The target is a 5'-deoxynucleotidase from Halobacteriales, one of the enzymes that remove phosphate from deoxynucleotides. The binder is a minibinder of 80 residues.

Target sequence: MSRVEFLCQVLDLNDVTRTGWERRGIEKPQRVAGHVWGVSLLTMLFAPEAEGVDPEKARQMAIIHDIAEAKTGDIAVGEVHQEVSISEKVEREEQAIDDLVEIAGEQIPAVEHIPSLWREFEEGETSEANFVRDMDIIEMCLMALKYERQRRYNEEVASDGTYERLDGFFATANNEITTKLGRGLLDEIEIEYKQAKPTE

Starting design: GYMEIIRDAFADNGIKHVVEDNPDDPSVLDVSTFKGDMEYDAQFLKDSASLYPAPGMQDLGPYEMRRINRVIQRALKAAQ

The two are predicted to dock like this:
């Protein structure tokens, strides 16, 4: 295994499409690398305002939080048992992290920290993990706002069975946001999303 | 069985919950948790020993689903 092979494999994130946007028929849907860049930018801009958050750790966590998707793709968890379970998704992500670290070996010393940063994010117990999770949610809502303004979804598949248009992304975000800063941002974005929706 | 293990795990972790047999499918447990005033629903499928989103119910968002599933999986492993 080589340093170049590791680097090329993690850059496969540029080719991984975000499943949530694909399922809504979004034209030219965001790739995971673009999502990660957006979360990293939000983290850089807002971590200094977040109480109890180490901005450098939060930025590192944001950069690598979806790195397993370079190997797994963006796995959707189904509402019924004929789709991938949460446990199966977690197992695949853990294996992907192990595989990436093995490819790098000892040739890139910083890689040794990726598994613990990823697991900390996955467990969601620290201030940094909770903050980065909120930035991940905010990035999703910002993209939903952009797609609504652009009318980039297929109206024939705009419903997810429970919600119309892109409403479901905001319902999820409202349930999962945990920080004061994240709540404030979400409230602002949701106001603009509602204004962007057709009045009829 | 699974119900007692899940109930104990939730209690040990301070998770307000309801866990019941699904009346239509004996291989399924209905699992509800609460965050503030909001109830979140999921299903635990005994065959895969894992959580899934509850069909047609209020979303248990992906981060909460992962957290709750992790609590259950740790308890199942400890019970082996």
């Amino acid at each position: 295994m080589s340093r170049v092979e590791f680097l090329c494999q993690v850059l496969d994130l540029n080719d991984v499409t975000r499943t949530g946007w694909e399922r809504r028929g979004i034209e030219k849907p965001q790739r995971v690398a673009g999502h990660v860049w957006g979360v990293s930018l939000l983290t850089m801009l807002f971590a200094p305002e977040a109480e109890g958050v180490d901005p450098e750790k939060a930025r590192q966590m944001a950069i690598i939080h979806d790195i397993a998707e370079a190997k797994t793709g963006d796995i959707a968890v189904g509402e019924v048992h004929q789709e991938v379970s949460i446990s199966e998704k977690v197992e695949r992500e853990e294996q992907a992290i192990d595989d990436l670290v093995e490819i790098a070996g000892e040739q890139i010393p910083a890689v040794e920290h990726i598994p613990s940063l990823w697991r900390e994010f996955e467990e969601g117990e620290t201030s940094e993990a909770n903050f980065v999770r909120d930035m991940d949610i905010i990035e999703m809502c910002l993209m939903a706002l952009k797609y609504e303004r652009q009318r980039r979804y297929n109206e024939e598949v705009a419903s997810d069975g429970t919600y119309e248009r892109l409403d479901g992304f905001f319902a999820t975000a409202n349930n999962e946001i945990t920080t004061k800063l994240g709540r404030g941002l979400l409230d602002e974005i949701e106001i603009e999303y509602k204004q962007a929706k057709p009045t009829e | 069985g699974y119900m007692e293990i899940i109930r104990d795990a939730f209690a040990d972790n301070g998770i307000k919950h309801v866990v019941e047999d699904n009346p239509d499918d004996p291989s399924v447990l209905d699992v509800s948790t609460f965050k503030g005033d909001m109830e979140y629903d999921a299903q635990f499928l005994k065959d895969s020993a894992s959580l899934y989103p509850a069909p047609g119910m209020q979303d248990l968002g992906p981060y909460e689903m992962r957290r709750i599933n992790r609590v259950i999986q740790r308890a199942l492993k400890a019970a082996q």

The starting design lays its second helix and several strands against the target. Y63, near the start of that helix, packs on the target's F121, R133, I137 and E176 and hydrogen-bonds to D136. Further along, R66, R70 and R74 face a cluster of target acids, E93, E122 and E123. On the strands, K35 and Y40 meet the target's N175, while S50 and Y52 reach the loop around S85 and S87.

Structures and rankings alike are computed: each better-or-worse call rests on how a predicted structure's interface scores, not on an experiment. Whether any of these designs really binds is unknown.

### Positions 51 and 64

What happens when L to M at position 51 joins E to P at position 64?

The candidate ranks lower than the baseline in silico, so the starting design stays. In the baseline, L51 on strand 4 only grazes the target's S85 and I86. E64, on helix 2, uses its backbone to hydrogen-bond to the target's E176. The candidate's predicted pose is too uncertain to show what replaces these contacts. Proline constrains the backbone, which may disturb the E176 bond, but the two swaps are not separated.

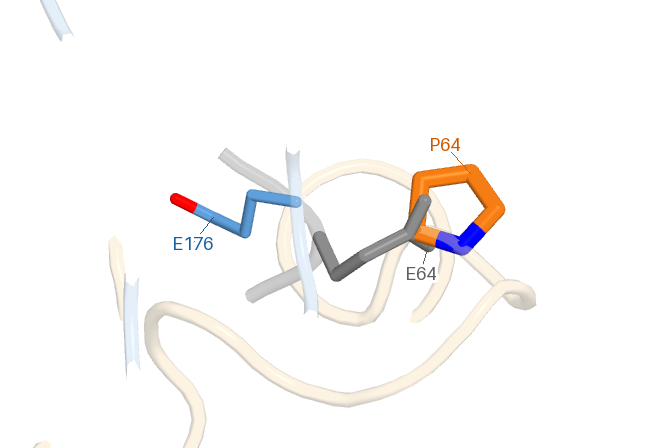
E to P at position 64, laid onto the earlier design's pose, with the old side chain gray, the new one orange and the target's E176 blue. Throughout, dashed lines are the polar contacts of just the one model drawn; the text counts only contacts that most of the models share.

### Positions 35, 51, 55 and 59

Can four swaps help together: K to Q at position 35, L to Y at 51, P to M at 55 and D to Q at 59?

This one underperforms the baseline in silico, and nothing is carried forward. K35's side chain hydrogen-bonds to the backbone of the target's N175, and L51 and P55 make only light contact. D59 sits near the target's E79, acid beside acid, so a neutral glutamine looks sensible there. Any such relief isn't enough for the group, and without a reliable pose the contacts can't say which swap costs most.

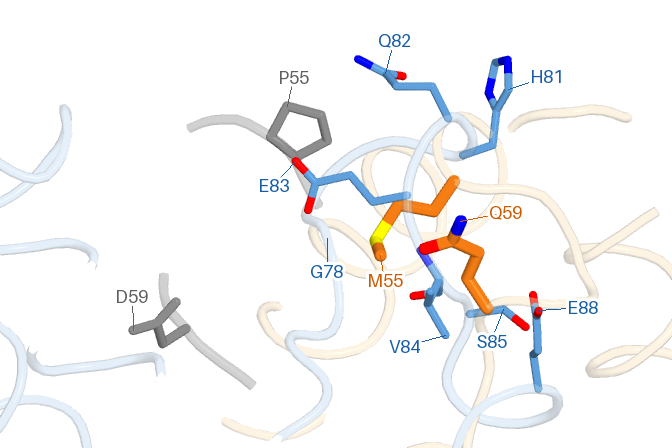
D to Q at position 59 and P to M at position 55, laid onto the earlier design's pose, near the target's G78, H81, E83 and S85.

### Positions 60 and 63

What if a tyrosine arrives as another leaves: L to Y at position 60, Y to H at position 63?

The candidate ranks far higher and becomes the baseline. L60, in the loop before helix 2, has no steady partner on the target. Y60 hydrogen-bonds to the target's R24 and D160 and packs on D160, Y163, G168 and T172. H63 keeps the bond to D136 and the packing on F121, R133 and I137, but loses its contacts with E176. The whole pose shifts too: L51 now pairs backbone to backbone with the target's I86, while Y40 stops packing on N175. A large aromatic ring with a polar group probably suits the pocket at 60 better than leucine, though the swaps were not tested apart.

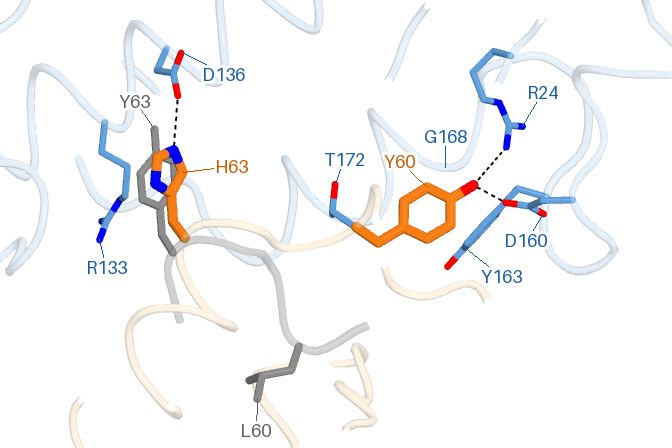
Y to H at position 63 and L to Y at position 60, with the target's R24, D136, D160, Y163 and T172.

### Positions 58, 59, 66 and 74

How does the interface take Q to E at position 58, D to E at 59, R to N at 66 and R to V at 74?

Badly: the candidate ranks far lower, and the baseline holds. In the shifted pose, Q58 packs on the target's R23 and D59 forms a salt bridge with it. On helix 2, R66 bridges the target's E93 and E122, despite K89 nearby, and R74 bridges E125. Two of the four swaps strip positive charge from a site facing acids, a likely part of the problem. The new contacts can't be read with confidence.

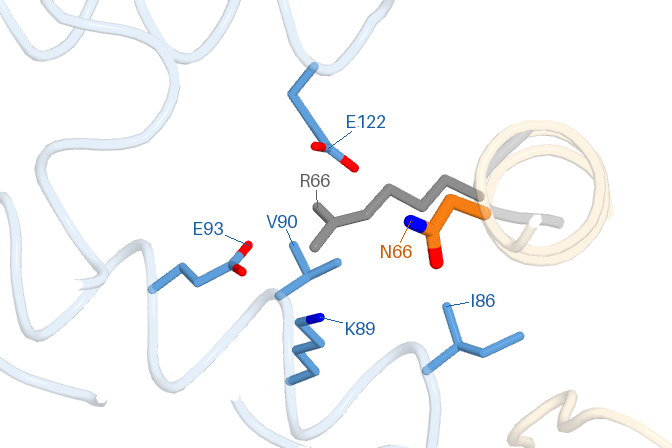
R to N at position 66, laid onto the earlier design's pose, near the target's K89, E93 and E122.

### Positions 51, 52, 53 and 60

Could strand 4 be rebuilt with L to R at position 51, Y to I at 52 and P to I at 53, alongside Y to D at position 60?

In silico this candidate falls far below the baseline, which is kept. L51 packs on the target's I86, Y52 on E79, V80, V84 and S85, and P53 on V77 and I86. In the loop, Y60 touches R24, D160, Y163, G168 and T172. Aspartate there is smaller and puts a negative charge near D160, which may hurt. With four contacting positions altered and no dependable pose, the blame can't be divided.

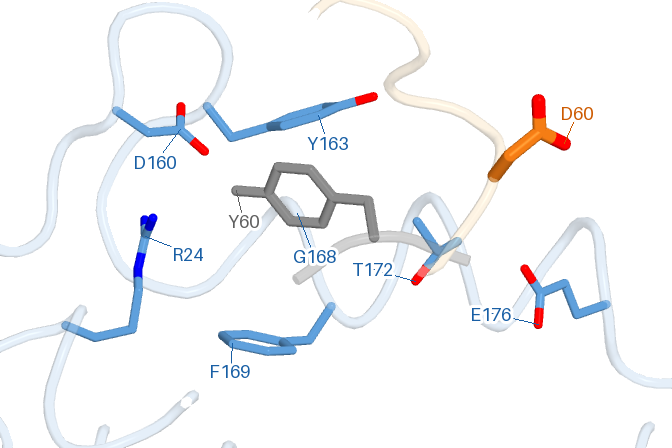
Y to D at position 60, laid onto the earlier design's pose, near the target's R24, D160, Y163 and T172.

### Positions 2 and 58

Do Y to L at position 2 and Q to P at position 58 matter?

They do: together they outperform the baseline in silico and become the new one. Position 2, on helix 1, has no steady target contact before or after. Q58 packs on the target's R23, whereas P58 only brushes D160 and Y163. Elsewhere, L51 gains a backbone bond to S87, P53 reaches G78 and Y60 packs on R24, while R70 gives up its salt bridge with E122. These mixed changes don't clearly explain the gain, nor which swap brings it.

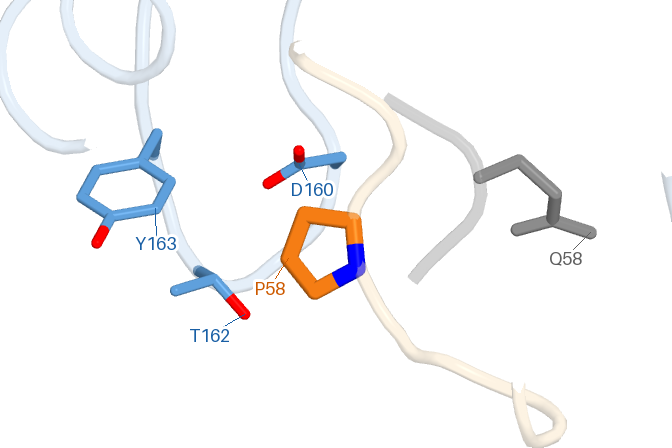
Q to P at position 58, with the old binder laid onto the new pose, near the target's D160, T162 and Y163.

### Positions 38 and 53

What follows from M to E at position 38 and P to V at position 53?

A lower rank than the baseline, which stays in place. M38, on strand 3, packs on the target's T172 and N175; E38 keeps only N175. V53 still packs on V77 and I86, and trades its packing on G78 for a backbone pairing with the same residue. Y60 even gains contact with T172. The exchange looks nearly even, so the contacts don't account for the lower rank.

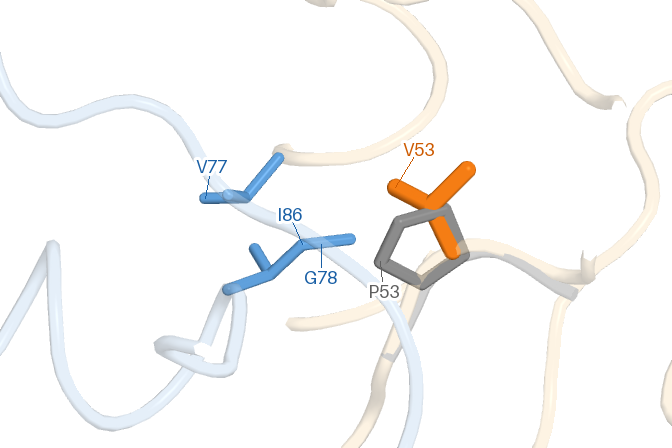
P to V at position 53, with the target's V77, G78 and I86.

### Positions 36, 43, 45 and 74

Suppose G to M at position 36, Q to R at 43, L to A at 45 and R to W at 74 all go in at once. Does the design cope?

It underperforms by a wide margin in silico, and the baseline survives. G36 lies lightly against the target's N175 and Q43 against V80. L45 packs on V80 and H81, and R74 forms salt bridges with E123 and E125. Alanine offers less surface and tryptophan carries no charge for those acids, so both may contribute. No trustworthy pose is available to check.

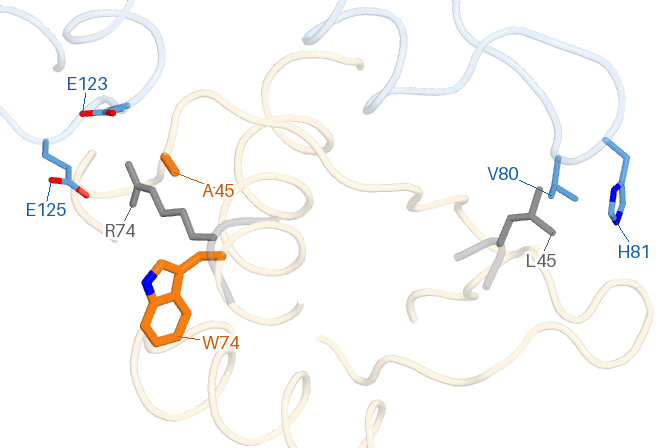
R to W at position 74 and L to A at position 45, laid onto the earlier design's pose, near the target's V80, H81, E123 and E125.

### Positions 69 and 74

Would greasier helix positions do better, with N to Y at position 69 and R to I at position 74?

The predictions put this candidate far below the baseline, which remains. N69 is small and polar: it packs on the target's I86 and S87 and hydrogen-bonds to S87. R74 again holds E123 and E125. Isoleucine can't replace that charge, and tyrosine is much bulkier than asparagine, so either swap could be costly. The pose is unclear and the pair isn't split.

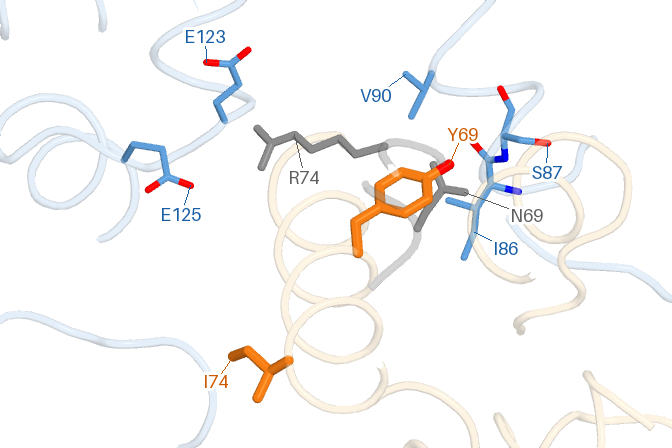
N to Y at position 69 and R to I at position 74, near the target's I86, S87, E123 and E125.

### Positions 60 and 73

How much rides on the side chain at position 60, if Y to G there comes with Q to E at position 73?

The candidate ranks lower, and the baseline is unchanged. Y60 packs on the target's R24, D160, Y163, G168 and F169 and hydrogen-bonds to D160. G60 merely grazes M140, F169 and T172. At position 73, on helix 2, the bond to the target's S87 survives the swap. The lost aromatic side chain is the likelier cause, although L51 also drops its backbone bond to S87.

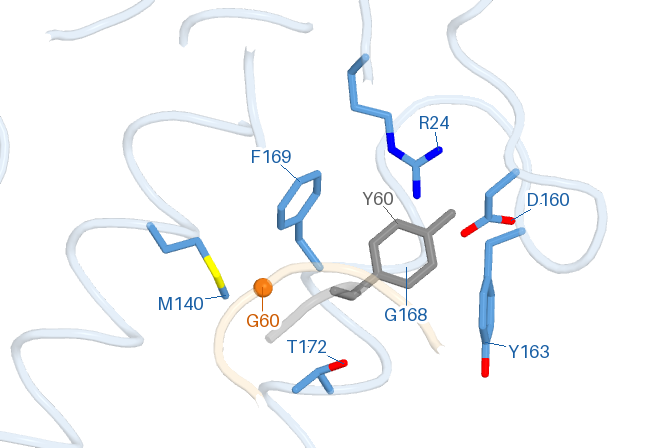
Y to G at position 60, with the target's R24, D160, Y163, G168 and F169.

### Positions 63 and 74

Can the starting tyrosine return, as H to Y at position 63, with R to Y at position 74?

Not in this pairing: the candidate ranks far lower in silico, and H63 and R74 stay. H63 packs on the target's F121, R133 and I137 and hydrogen-bonds to D136, while R74 bridges E123 and E125. Tyrosine lacks arginine's positive charge, a plausible cost beside two acids. The uncertain pose leaves open how much position 63 adds.

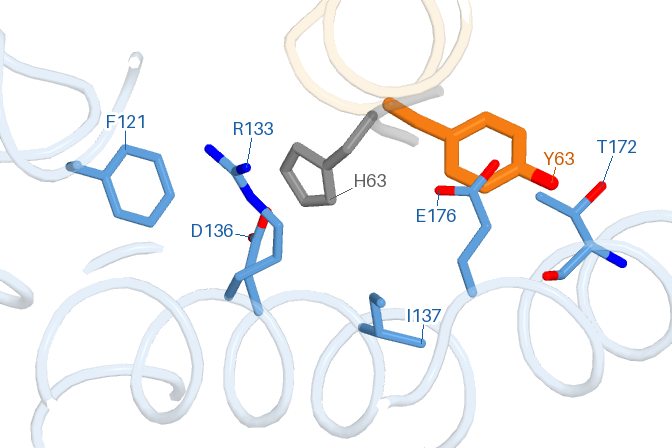
H to Y at position 63, laid onto the earlier design's pose, near the target's F121, R133, D136, I137 and E176.

### Positions 38 and 40

On strand 3, what do M to L at position 38 and Y to D at position 40 do?

They send the candidate far down the ranking, and the baseline is kept. M38 packs on the target's T172 and N175, and leucine is a mild change of shape. Y40 hydrogen-bonds to N175 and E176. Aspartate places a negative charge near the acidic E176, so repulsion is a reasonable suspicion, though no reliable pose confirms it.

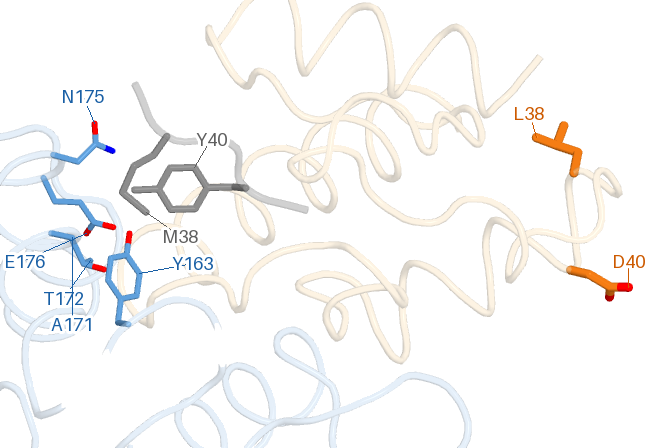
M to L at position 38 and Y to D at position 40, laid onto the earlier design's pose, near the target's T172, N175 and E176.

### Positions 40 and 70

And if Y to D at position 40 is paired instead with R to I at position 70?

Again the candidate underperforms heavily in silico, leaving the baseline as it was. Y40 has the same two partners as before. R70's side chain hydrogen-bonds to the backbone of the target's E122 and E123 and packs on E123, with R133 close by. Isoleucine has neither the charge nor the hydrogen-bonding ability of arginine, a likely loss, but position 40 changes too and the new contacts are unresolved.

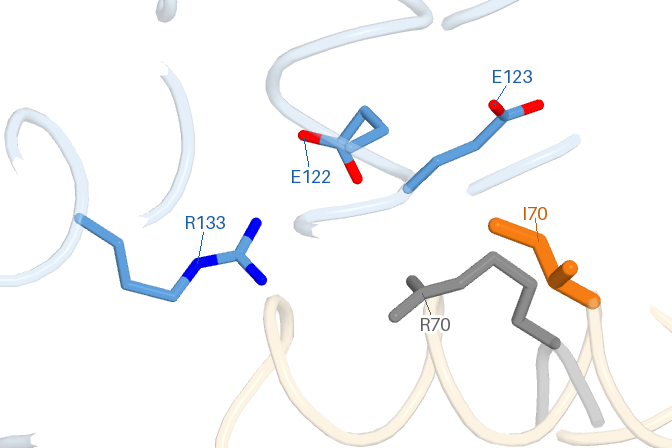
R to I at position 70, laid onto the earlier design's pose, near the target's E122, E123 and R133.

### Positions 36 and 53

Are G to S at position 36 and P to L at position 53 small enough to pass?

No, the candidate ranks far below the baseline, which carries on. G36 only skims the target's N175. P53 packs on V77, G78 and I86, and leucine is also nonpolar, so simple polarity doesn't explain the drop. With no dependable pose, the contacts leave the cause open.

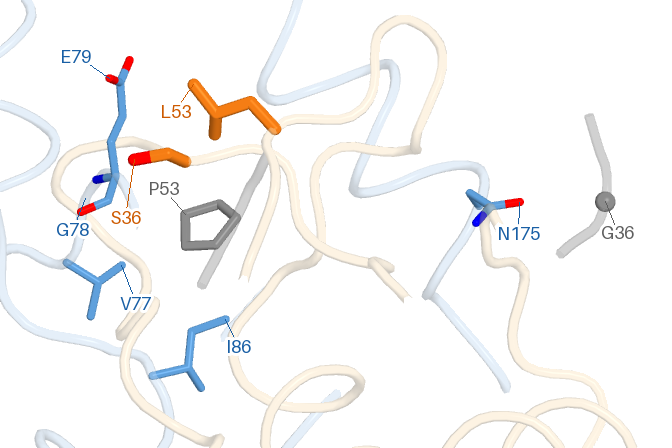
P to L at position 53 and G to S at position 36, laid onto the earlier design's pose, near the target's V77, G78, I86 and N175.

### Positions 53, 64, 65 and 69

What comes of P to A at position 53, E to K at 64, M to I at 65 and N to R at 69?

This candidate, too, lands far below the baseline in silico, and none of it is kept. P53 packs on the target's V77, G78 and I86, and M65 on I86. E64 packs on E176 and bonds to it through its backbone, and N69 contacts I86 and S87. Arginine is far larger than asparagine, so crowding at 69 is possible. Four swaps and an unsettled pose allow no firmer claim.

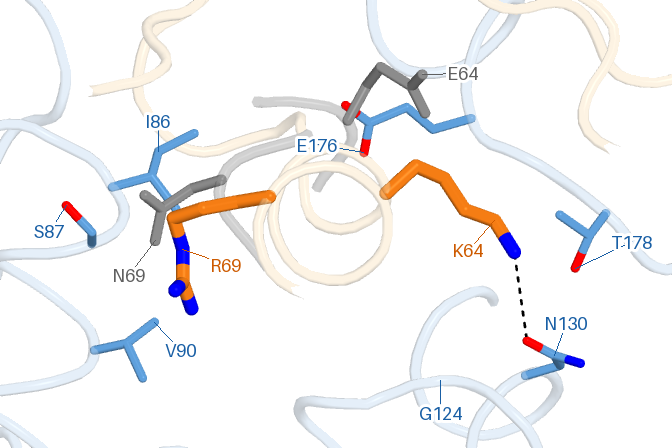
N to R at position 69 and E to K at position 64, near the target's I86, S87, V90 and E176.

### Positions 33, 38, 45 and 58

Do polar side chains suit strand 3? Here are M to E at position 38 and L to N at 45, with T to V at 33 and P to Q at 58.

The candidate outperforms the baseline in silico and replaces it. E38 gives up T172 but hydrogen-bonds to the target's N175. N45 swaps packing on V80 and H81 for hydrogen bonds to V80's backbone and to H81. Position 33 has no steady contact either way, and position 58 touches the target only lightly. Y52 also gains a bond to the backbone of Q82, while Y40 loses its bond to E176. Polar partners for N175 and H81 may help, but the gain belongs to the group.

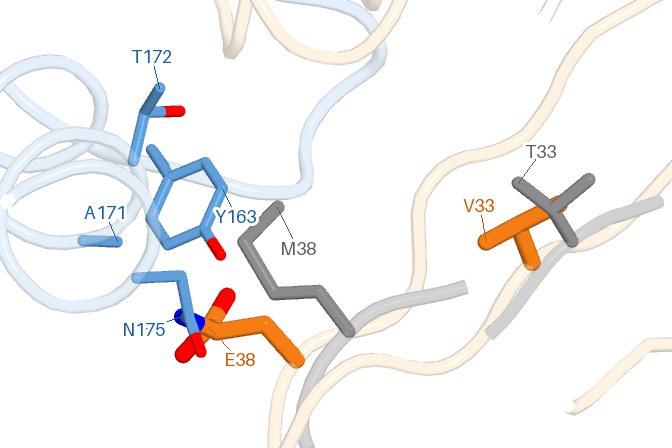
M to E at position 38 and T to V at position 33, near the target's Y163, A171, T172 and N175.

### Positions 53 and 62

Does P to V at position 53 fare any better beside P to E at position 62?

It ranks far lower than the baseline, which stands. E62 gains a salt bridge with the target's K89, and V53 pairs its backbone with G78 but no longer packs on V77 and I86. Meanwhile N45 loses its bond to V80's backbone, Y52 its bond to Q82's backbone, and Y60 its packing on T172. A new salt bridge evidently doesn't guarantee a better rank; the scattered losses may outweigh it.

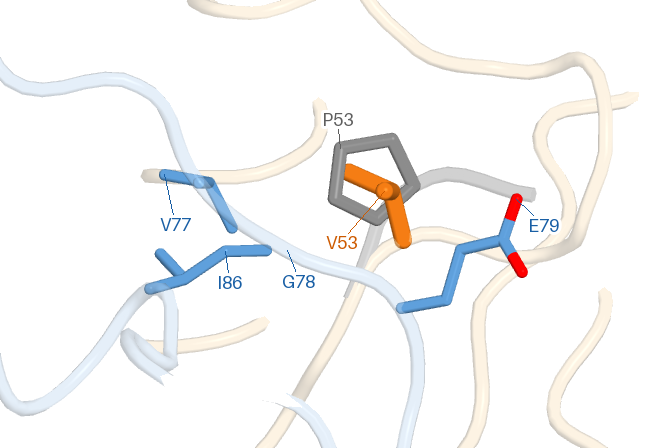
P to V at position 53, with the target's V77, G78, E79 and I86.

### What this target wants

The overall best is the design with E38, N45 and Q58, which also carries V33, L2, Y60 and H63. It ranks far higher than the starting design in silico, with a confidently predicted interface.

Final design: GLMEIIRDAFADNGIKHVVEDNPDDPSVLDVSVFKGDEEYDAQFNKDSASLYPAPGMQDYGPHEMRRINRVIQRALKAAQ

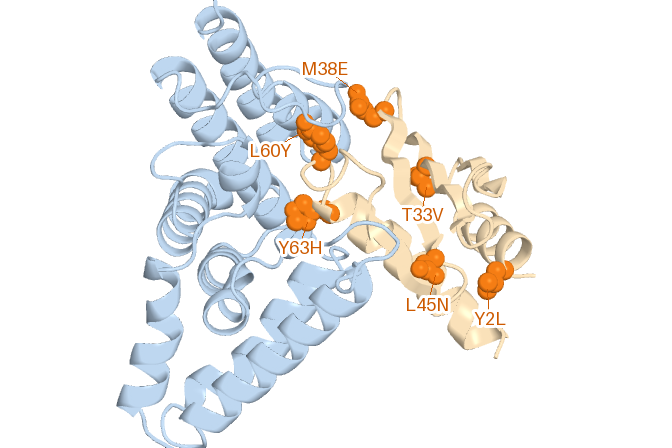
The whole final complex, with the target pale blue, the binder pale orange and the side chains that differ from the start as orange spheres.

The predictions favor a large aromatic with a polar group at binder position 60, against the target's R24, Y163, G168 and T172. Tyrosine arrives there with a large gain, and both glycine and aspartate appear in weaker candidates. At 63, histidine suits the patch around F121 and D136, though tyrosine's return was tested only alongside a swap at 74.

Along helix 2, they favor keeping arginine at 66 and 70, facing the target's E93, E122 and E123. Every replacement of R74 also sits in a far weaker candidate, always with company, although R74 has no listed contact in the final model. At 69, asparagine fits by I86 and S87; tyrosine and arginine both come with large drops.

On the strands, glutamate at 38 and asparagine at 45 offer hydrogen bonds to N175, H81 and V80's backbone. E38 appears in both a weaker and a stronger candidate, so its value depends on its setting. Tyrosine at 40 looks safer than aspartate, and proline at 53 safer than isoleucine, valine, leucine or alanine, though none was tried alone. Position 58 is more forgiving: proline and glutamine each appear in an improved design.

What to avoid, then, is removing positive charge opposite the target's acids, shrinking the side chain at 60, or changing several contacting positions at once and expecting to learn which one mattered.